The target was an integrating conjugative element protein from Pseudomonadaceae, or possibly one domain of it. The site was a patch of helical surface together with neighbouring loops, and the binder was a 118-residue nanobody.

Target sequence: MAAIASAQAETWVVTDRAHPVTLPAGVRLIQLDEQQRLEDLLSRSLPDDPEQAARAAQRVMNSPQGQRLQQELAKAQQDLTDAWSVGVAKIPAVVVDRRYVVYGQPDVAAALRLIEARRTR

Starting nanobody: QVQLQESGGGLVQAGGSLRLSCAASGSTSSIDAMGWYRQAPGKEREFVAAIPPGGITLYADSVKGRFTISRDNAKNTVYLQMNSLKPEDTAVYYCAVAEPGEPIFGYWGQGTQVTVSS

Predicted starting complex, target first:
């Protein structure tokens, strides 16, 4: 029995909500608009008055919901960094092992079959 | 249309510092994320740092703790403060911007050379 150091090939799907995809299990979804979405959601929950908004934001950030939000923001920031570091040229993109890329295929399972066919020749 | 002009490159000894600037002109309502990439001879262009409009700062692992990105929205200018420079930082540095609602960088400057000698 061989040890599996990365049980799944490192598969990323880089997209946003304007470019929906069909996902199989076991892939990492990178939603490039997630950082902005989370900021917008927080902003919408705040009063219009700046002093009241600042107090409300602090209360949220000090809550269990705020801890979850910070974790979600950190993930969204890392996702942006990873997508920018790989240099995807368009979305949706299916990226395997930071190396093999299929663009413009919203059926991610189909994109993975194309990549696998290329890798095995 | 957005035009980008980098400045601040040059020759510096290892351990030194440089500050790059990139001014955007033209249709400035078309600017969302701003960032920096670099390309050394014989290598692929690599991500360095970016700053979306909300002001969070994002960095490649190779420059974290040494480089600082910032922006002045009134001047449509992005900056890269590069400290503790190493010969491996030698490259042409490119400014890049994204359009609103587009997370992919679509506008690029012509680049400024940074050379770090040992």
């Amino acid at each position: 029995m061989a040890a599996i150091a990365s049980a799944q090939a490192e598969t990323w799907v880089v997209t946003d909500r304007a470019h929906p995809v069909t996902l199989p299990a076991g892939v990492r979804l990178i939603q490039l608009d997630e950082q902005q979405r989370l900021e917008d959601l927080l902003s919408r929950s705040l009063p219009d008055d700046p002093e009241q908004a600042a107090r409300a934001a602090q209360r949220v950030m000090n809550s269990p919901q705020g801890q979850r939000l910070q974790q979600e923001l950190a993930k969204a920031q890392q996702d942006l960094t990873d997508a920018w570091s790989v240099g995807v040229a368009k979305i949706p993109a299916v990226v395997v092992d930071r190396r093999y890329v299929v663009y413009g295929q919203p059926d991610v399972a189909a994109a993975l079959r194309l990549i696998e066919a290329r890798r095995t020749r | 249309q957005v035009q980008l002009q980098e400045s601040g490159g040059g020759l510096v000894q290892a351990g030194g510092s440089l500050r790059l600037s990139c001014a955007a002109s033209g249709s400035t309502s078309s600017i969302d994320a701003m960032g920096w990439y670099r390309q050394a001879p014989g290598k692929e262009r690599e991500f360095v740092a970016a700053i979306p409009p909300g002001g969070i700062t994002l960095y490649a692992d190779s420059v974290k703790g040494r480089f600082t990105i910032s922006r002045d929205n009134a001047k449509n200018t992005v900056y890269l403060q590069m400290n503790s420079l190493k010969p491996e930082d030698t490259a042409v540095y490119y400014c890049a911007v994204a359009e609103p609602g587009e997370p992919i960088f679509g506008y690029w400057g012509q680049g400024t050379q940074v050379t770090v000698s040992s």

Residues are numbered sequentially along each chain, without an antibody numbering scheme. All structures and effects described here were computed by comparing predicted complexes, and none was measured.

In the starting model, the nanobody gathered around the target's helical W84. Binder residues A33, F47, A50, L58 and F105 lay against this tryptophan, while Y37 and the backbone of P103 made hydrogen bonds to it. In CDR2, I56 met the target's Q35 and Q77, and L58 also covered Q77 and L80. In CDR3, P103 and I104 reached the target's loops at L32, V88 and A89. This design served as the first lead.

In the model, A50N/Y59D appeared to leave the binder far worse at binding the target. The binder's A50 had rested against W84, whereas Y59 had only grazed the target's T81. The variant could not be placed reliably, so there were no new contacts to read. A larger, polar asparagine may have crowded the tryptophan, but the aspartate arrived with it and the two effects could not be separated.

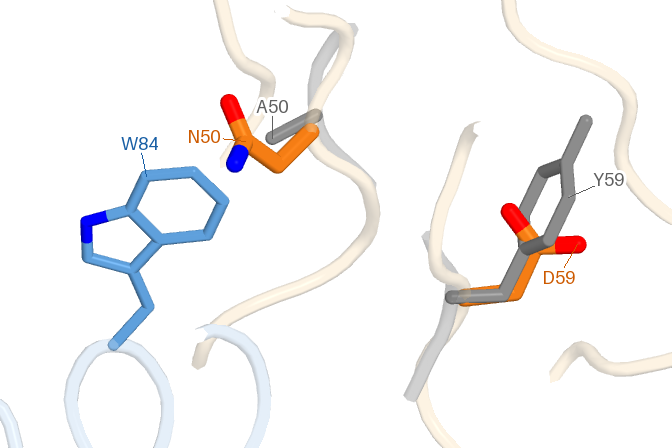
A50N/Y59D laid onto the earlier design's pose near the target's W84, with old side chains in gray, new ones in orange and target residues in blue. Only one of the repeated predictions is pictured each time, with dashes for its possible hydrogen bonds; the text counts only contacts that most of the models share.

Judged against the current lead, the I56Q variant had a much looser predicted hold on the target. The isoleucine in CDR2 had lain against the target's Q35 and Q77, and with glutamine there the model found no dependable binding mode. In this background, the compact nonpolar side chain may have supplied support that a flexible amide could not.

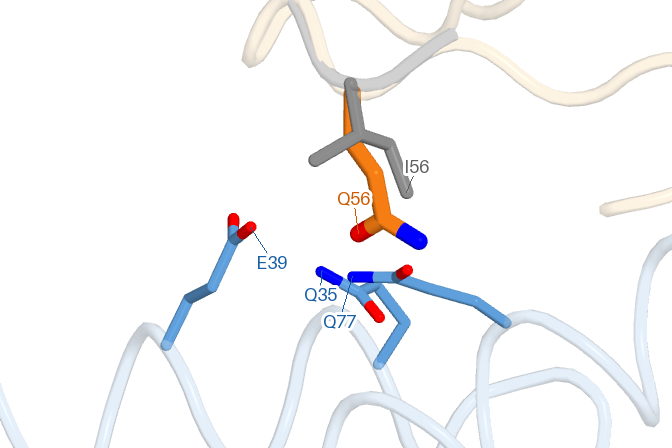
I56Q laid onto the earlier design's pose, with the target's Q35, E39 and Q77.

For P52L, the predicted affinity was improved. Proline at this CDR2 position had hardly reached W84, but leucine settled against both W84 and the target's Q35, which I56 no longer contacted. CDR3 also engaged more fully, with P103 reaching the target's L80 and I104 adding L32 and K90. Leucine probably filled space that the short proline ring had left open. The variant became the current lead.

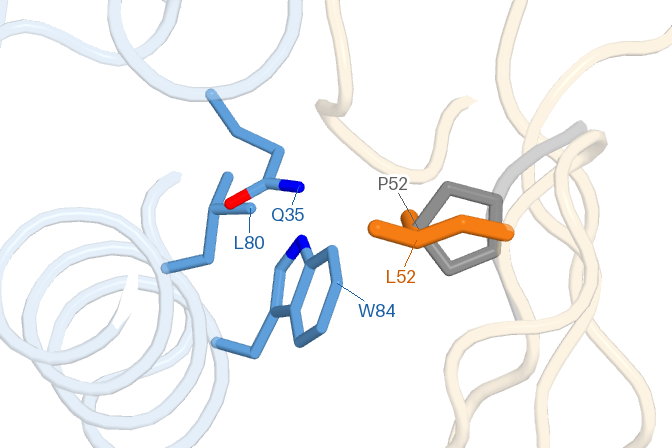
P52L with the target's Q35, L80 and W84.

Once L58P was in the sequence, the expected affinity was much lower. The binder's L58 had been lying across the target's Q77 and W84, and the proline variant gave no trustworthy complex. Proline has less reach than leucine and lacks a backbone NH, so it may have both uncovered the helix and disturbed the strand leading out of CDR2.

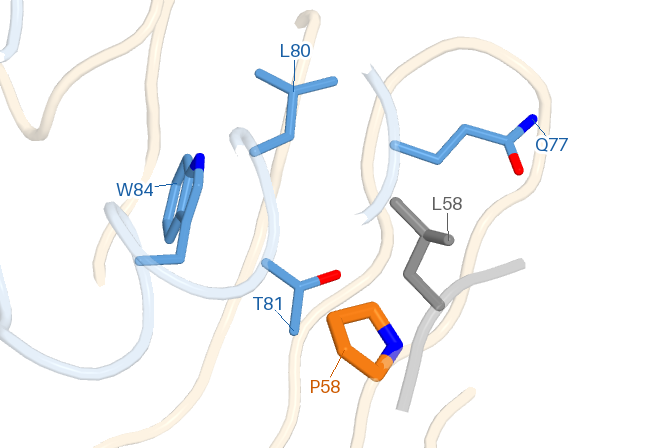
L58P with the target's Q77, L80, T81 and W84.

The L52R replacement left the binder much worse at binding in the model. Arginine made a hydrogen bond to the target's Q36, but it gave up leucine's contacts with Q35 and W84, and the binder's P103 lost touch with L80. A new polar bond was apparently poor compensation for the close nonpolar fit.

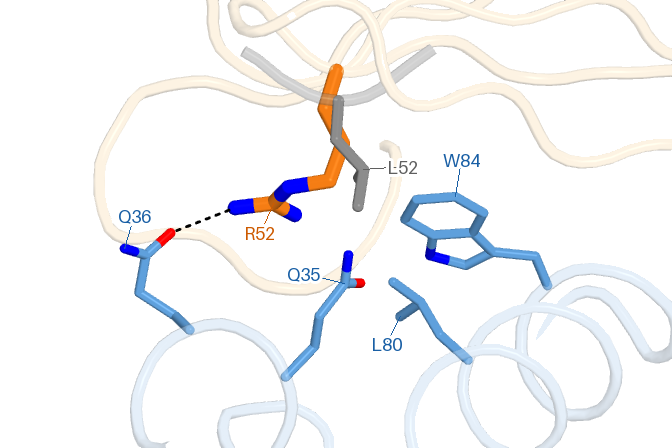
L52R with the target's Q35, Q36, L80 and W84.

Compared with the current lead, L52Y was predicted to hold the target far more loosely. Where leucine had fitted against Q35 and W84, tyrosine left the model without a convincing arrangement of the two proteins. Taken with the arginine result, this suggested a limited space that suited a medium aliphatic side chain better than a long charged one or a rigid aromatic ring.

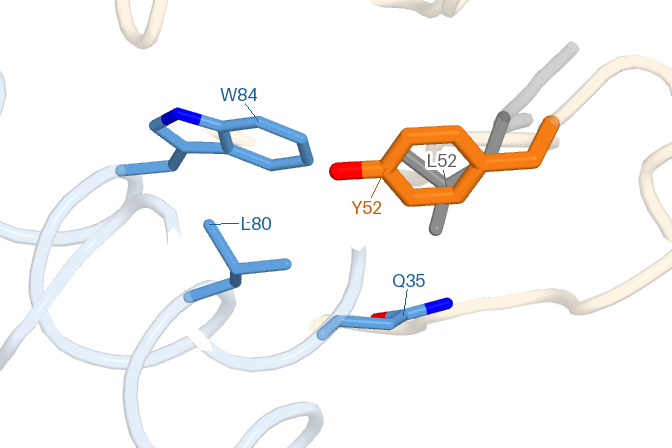
L52Y with the target's Q35, L80 and W84.

With L58T/F105Y, the computed affinity was severely compromised. Both original binder residues had touched W84, L58 from CDR2 and F105 from CDR3, and L58 had also met Q77. No reliable complex emerged for the variant. Each replacement put a hydroxyl into a nonpolar contact, and threonine also shortened the side chain, but this pair alone could not show which mattered.

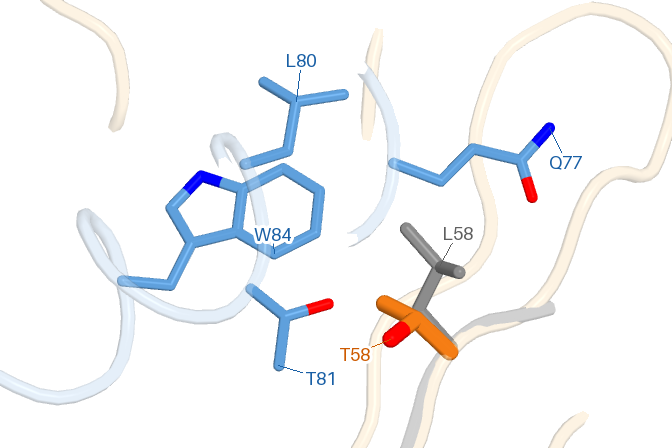
L58T from the L58T/F105Y variant, laid onto the earlier design's pose, with the target's Q77, L80, T81 and W84.

With P103F in place, the predicted affinity was higher. Phenylalanine kept what proline had done in CDR3, contacting the target's L32 and L80 and making the backbone hydrogen bond to W84, and it extended to D33 and Q36. Elsewhere, the binder's Y37 lost its hydrogen bond to the W84 backbone and I104 lost contact with K90. The broader surface covered by the ring seemed to outweigh those losses. P103F was carried forward with P52L in the current lead.

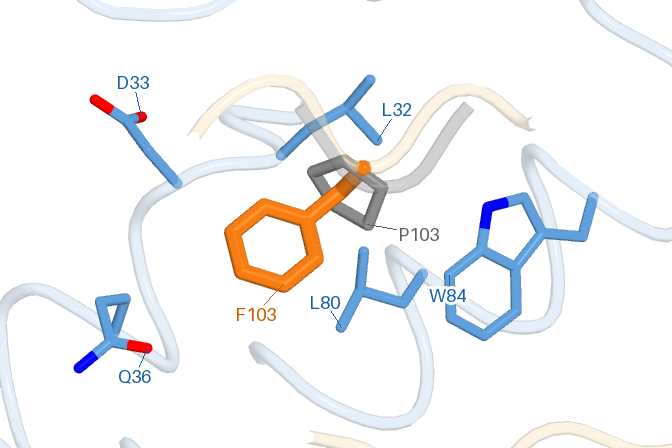
P103F with the target's L32, D33, Q36, L80 and W84.

In the model, L58F appeared to leave the binder no better or worse at binding. Phenylalanine covered the target's Q77, L80 and W84, just as leucine had. The binder's Y37 regained its hydrogen bond to the W84 backbone, while I56 came away from Q77. The position evidently had room for a ring but gained nothing overall from it, and the lead kept leucine.

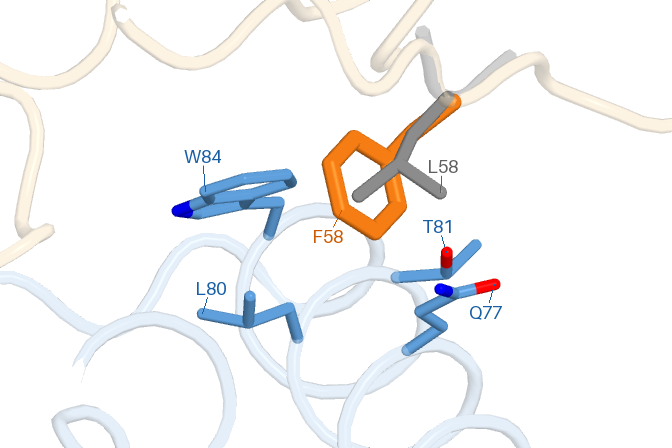
L58F with the target's Q77, L80, T81 and W84.

Set against the current lead, F105Y on its own had a far looser predicted hold. The binder's F105 had leaned on W84, and adding just a hydroxyl left the model unable to settle on a complex. That group may have been crowded, or buried without a hydrogen-bonding partner. This replacement could therefore have accounted for the earlier L58T/F105Y result, which left the effect of threonine unknown.

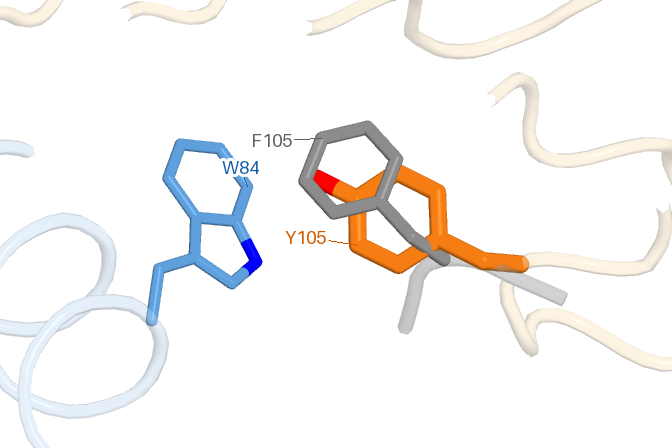
F105Y laid onto the earlier design's pose, with the target's W84.

For I104K, the modelled affinity was badly compromised. Isoleucine in CDR3 had sat among the target's L32, V88, A89 and I91, a distinctly hydrophobic group of loop residues. The lysine variant had no credible placement. Its charge would probably have been costly to bury there, and the target's nearby K90 may have repelled it.

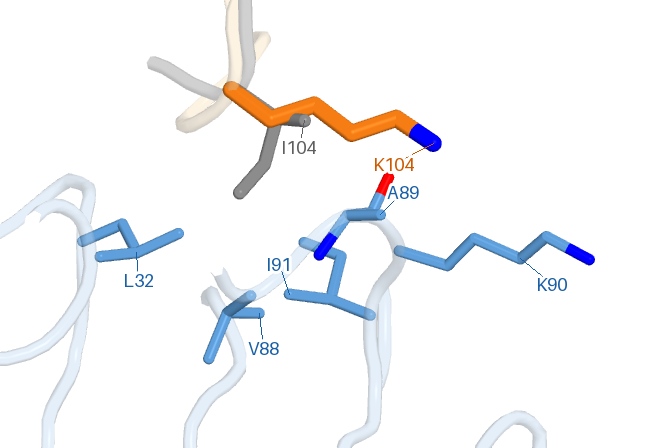
I104K laid onto the earlier design's pose, with the target's L32, V88, A89, K90 and I91.

Once A98T/I104L was introduced, the expected affinity was higher. Binder position 98, in CDR3, made no consistent target contact as either alanine or threonine. Leucine at 104 kept L32 and V88 and exchanged A89 and I91 for K90, while the binder's F103 lost contact with L80. These shifts did not clearly explain the gain. Leucine may have fitted the loops better, or threonine may have helped shape CDR3, but neither was tried alone. Both were carried into the current lead.

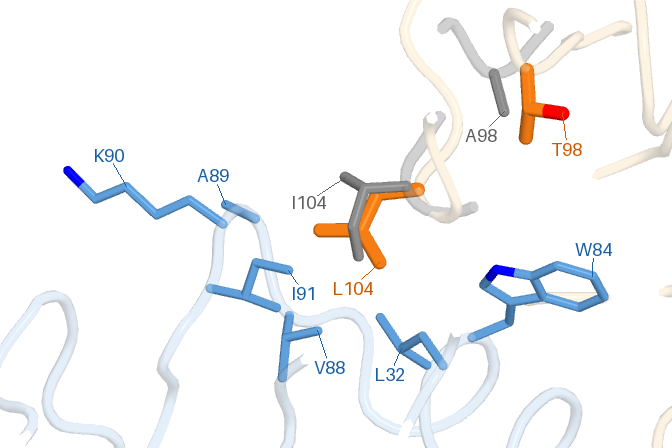
A98T/I104L with the target's L32, W84, V88, A89, K90 and I91.

The G54S/I56Q variant appeared in the model to bind about as well as the current lead. Glycine at binder position 54 had made no consistent contact, whereas serine formed a hydrogen bond to the target's E39. Glutamine at 56 stayed against Q77, as isoleucine had, and added a hydrogen bond to it, while the binder's F47 picked up T81. The new polar bonds brought no net gain, perhaps because they only replaced bonds to water. I56Q had been very damaging in the starting design, so either the serine or the intervening replacements probably made it tolerable. The lead was unchanged.

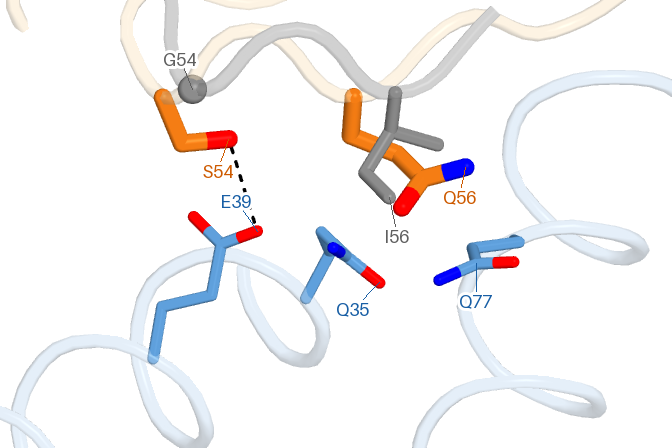
G54S/I56Q with the target's Q35, E39 and Q77.

Judged against the current lead, the predicted hold of L58M/Y59R was neither firmer nor looser. Methionine at binder position 58 reproduced leucine's contacts with Q77, L80 and W84, and arginine at 59 only brushed T81, as tyrosine had. This was consistent with a nonpolar position that accepted several shapes, next to a peripheral one that contributed little. Neither replacement was kept.

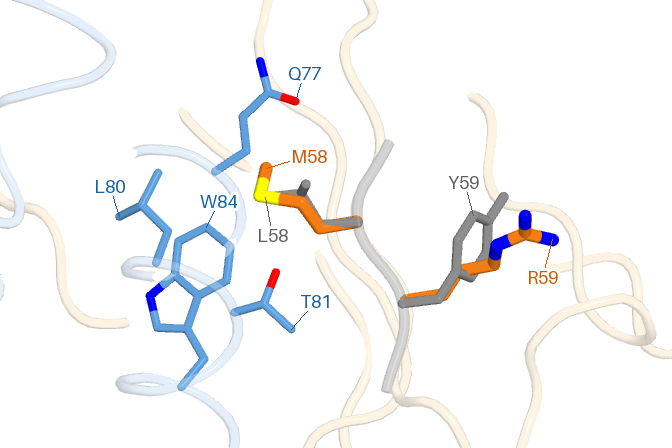
L58M/Y59R with the target's Q77, L80, T81 and W84.

For L58Y, the computed affinity was compromised. Tyrosine still covered the target's Q77, L80 and W84, and the backbone of the binder's T57 gained a hydrogen bond to Q77. However, L52 came away from Q35 and I56 from Q77. Since phenylalanine had been tolerated in an earlier lead, the hydroxyl was the likelier problem, perhaps because it nudged CDR2 out of its preferred seat.

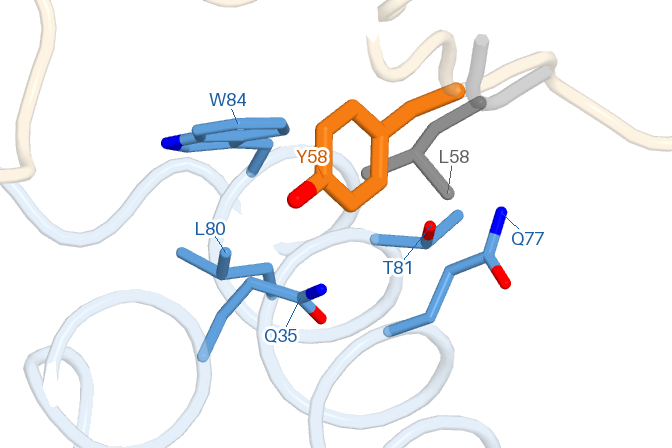
L58Y with the target's Q35, Q77, L80, T81 and W84.

With L52K/L58M in the sequence, the predicted affinity was much lower. The binder's L52 had rested against Q35, but lysine only skimmed Q35 and Q36, and F103 lost its contact with Q36. Methionine again preserved the contacts at position 58, and F47 gained the target's T81 and S85. Lysine was the more likely cause, since methionine had been tolerated alongside Y59R and arginine at 52 had also fared badly.

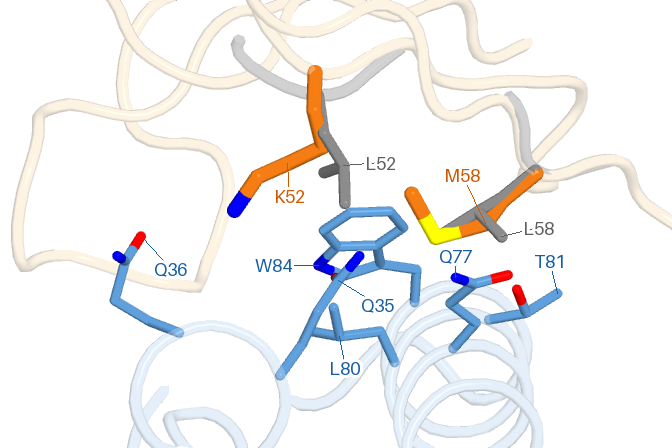
L52K/L58M with the target's Q35, Q36, Q77, L80, T81 and W84.

The best design overall was P52L/A98T/P103F/I104L. It had a confidently modelled interface and was predicted to bind far better than the starting nanobody.

Final sequence: QVQLQESGGGLVQAGGSLRLSCAASGSTSSIDAMGWYRQAPGKEREFVAAILPGGITLYADSVKGRFTISRDNAKNTVYLQMNSLKPEDTAVYYCAVTEPGEFLFGYWGQGTQVTVSS

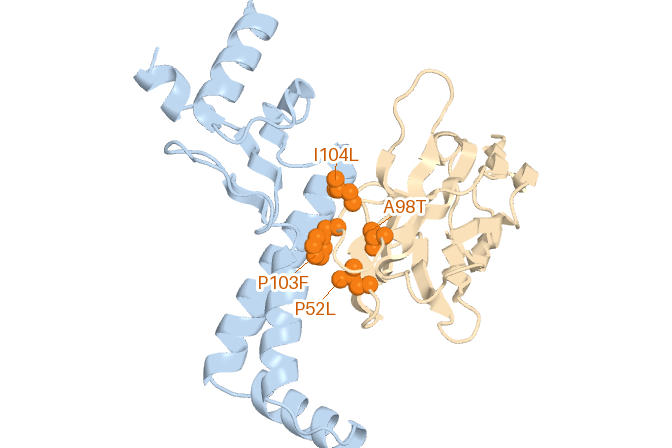
The whole final complex, with the target in pale blue, the binder in pale orange and the side chains that differ from the start as orange spheres.

Taken together, the predictions favored a close nonpolar fit around the target's W84, supplied by the binder's F47, A50, L58 and F105 and supported by a backbone hydrogen bond from position 103. On the CDR2 side, they favored a medium aliphatic residue at 52 against Q35, and a sizeable nonpolar one at 58 across Q77, L80 and W84, where leucine, phenylalanine and methionine all served. Isoleucine was the safer choice at 56, since glutamine was tolerated only in a later, altered background. In CDR3, they favored phenylalanine at 103 over L32, D33 and Q36, and an aliphatic residue at 104 against L32 and V88, with leucine preferred when accompanied by T98.

The predictions argued against positive charge at 52 or 104, tyrosine at 52, 58 or 105, proline at 58, and the A50N/Y59D pair. Extra hydrogen bonds to the target's Q36, E39 or Q77 came with no net predicted gain, so the models favored keeping the nonpolar contacts intact and extending them where there was room.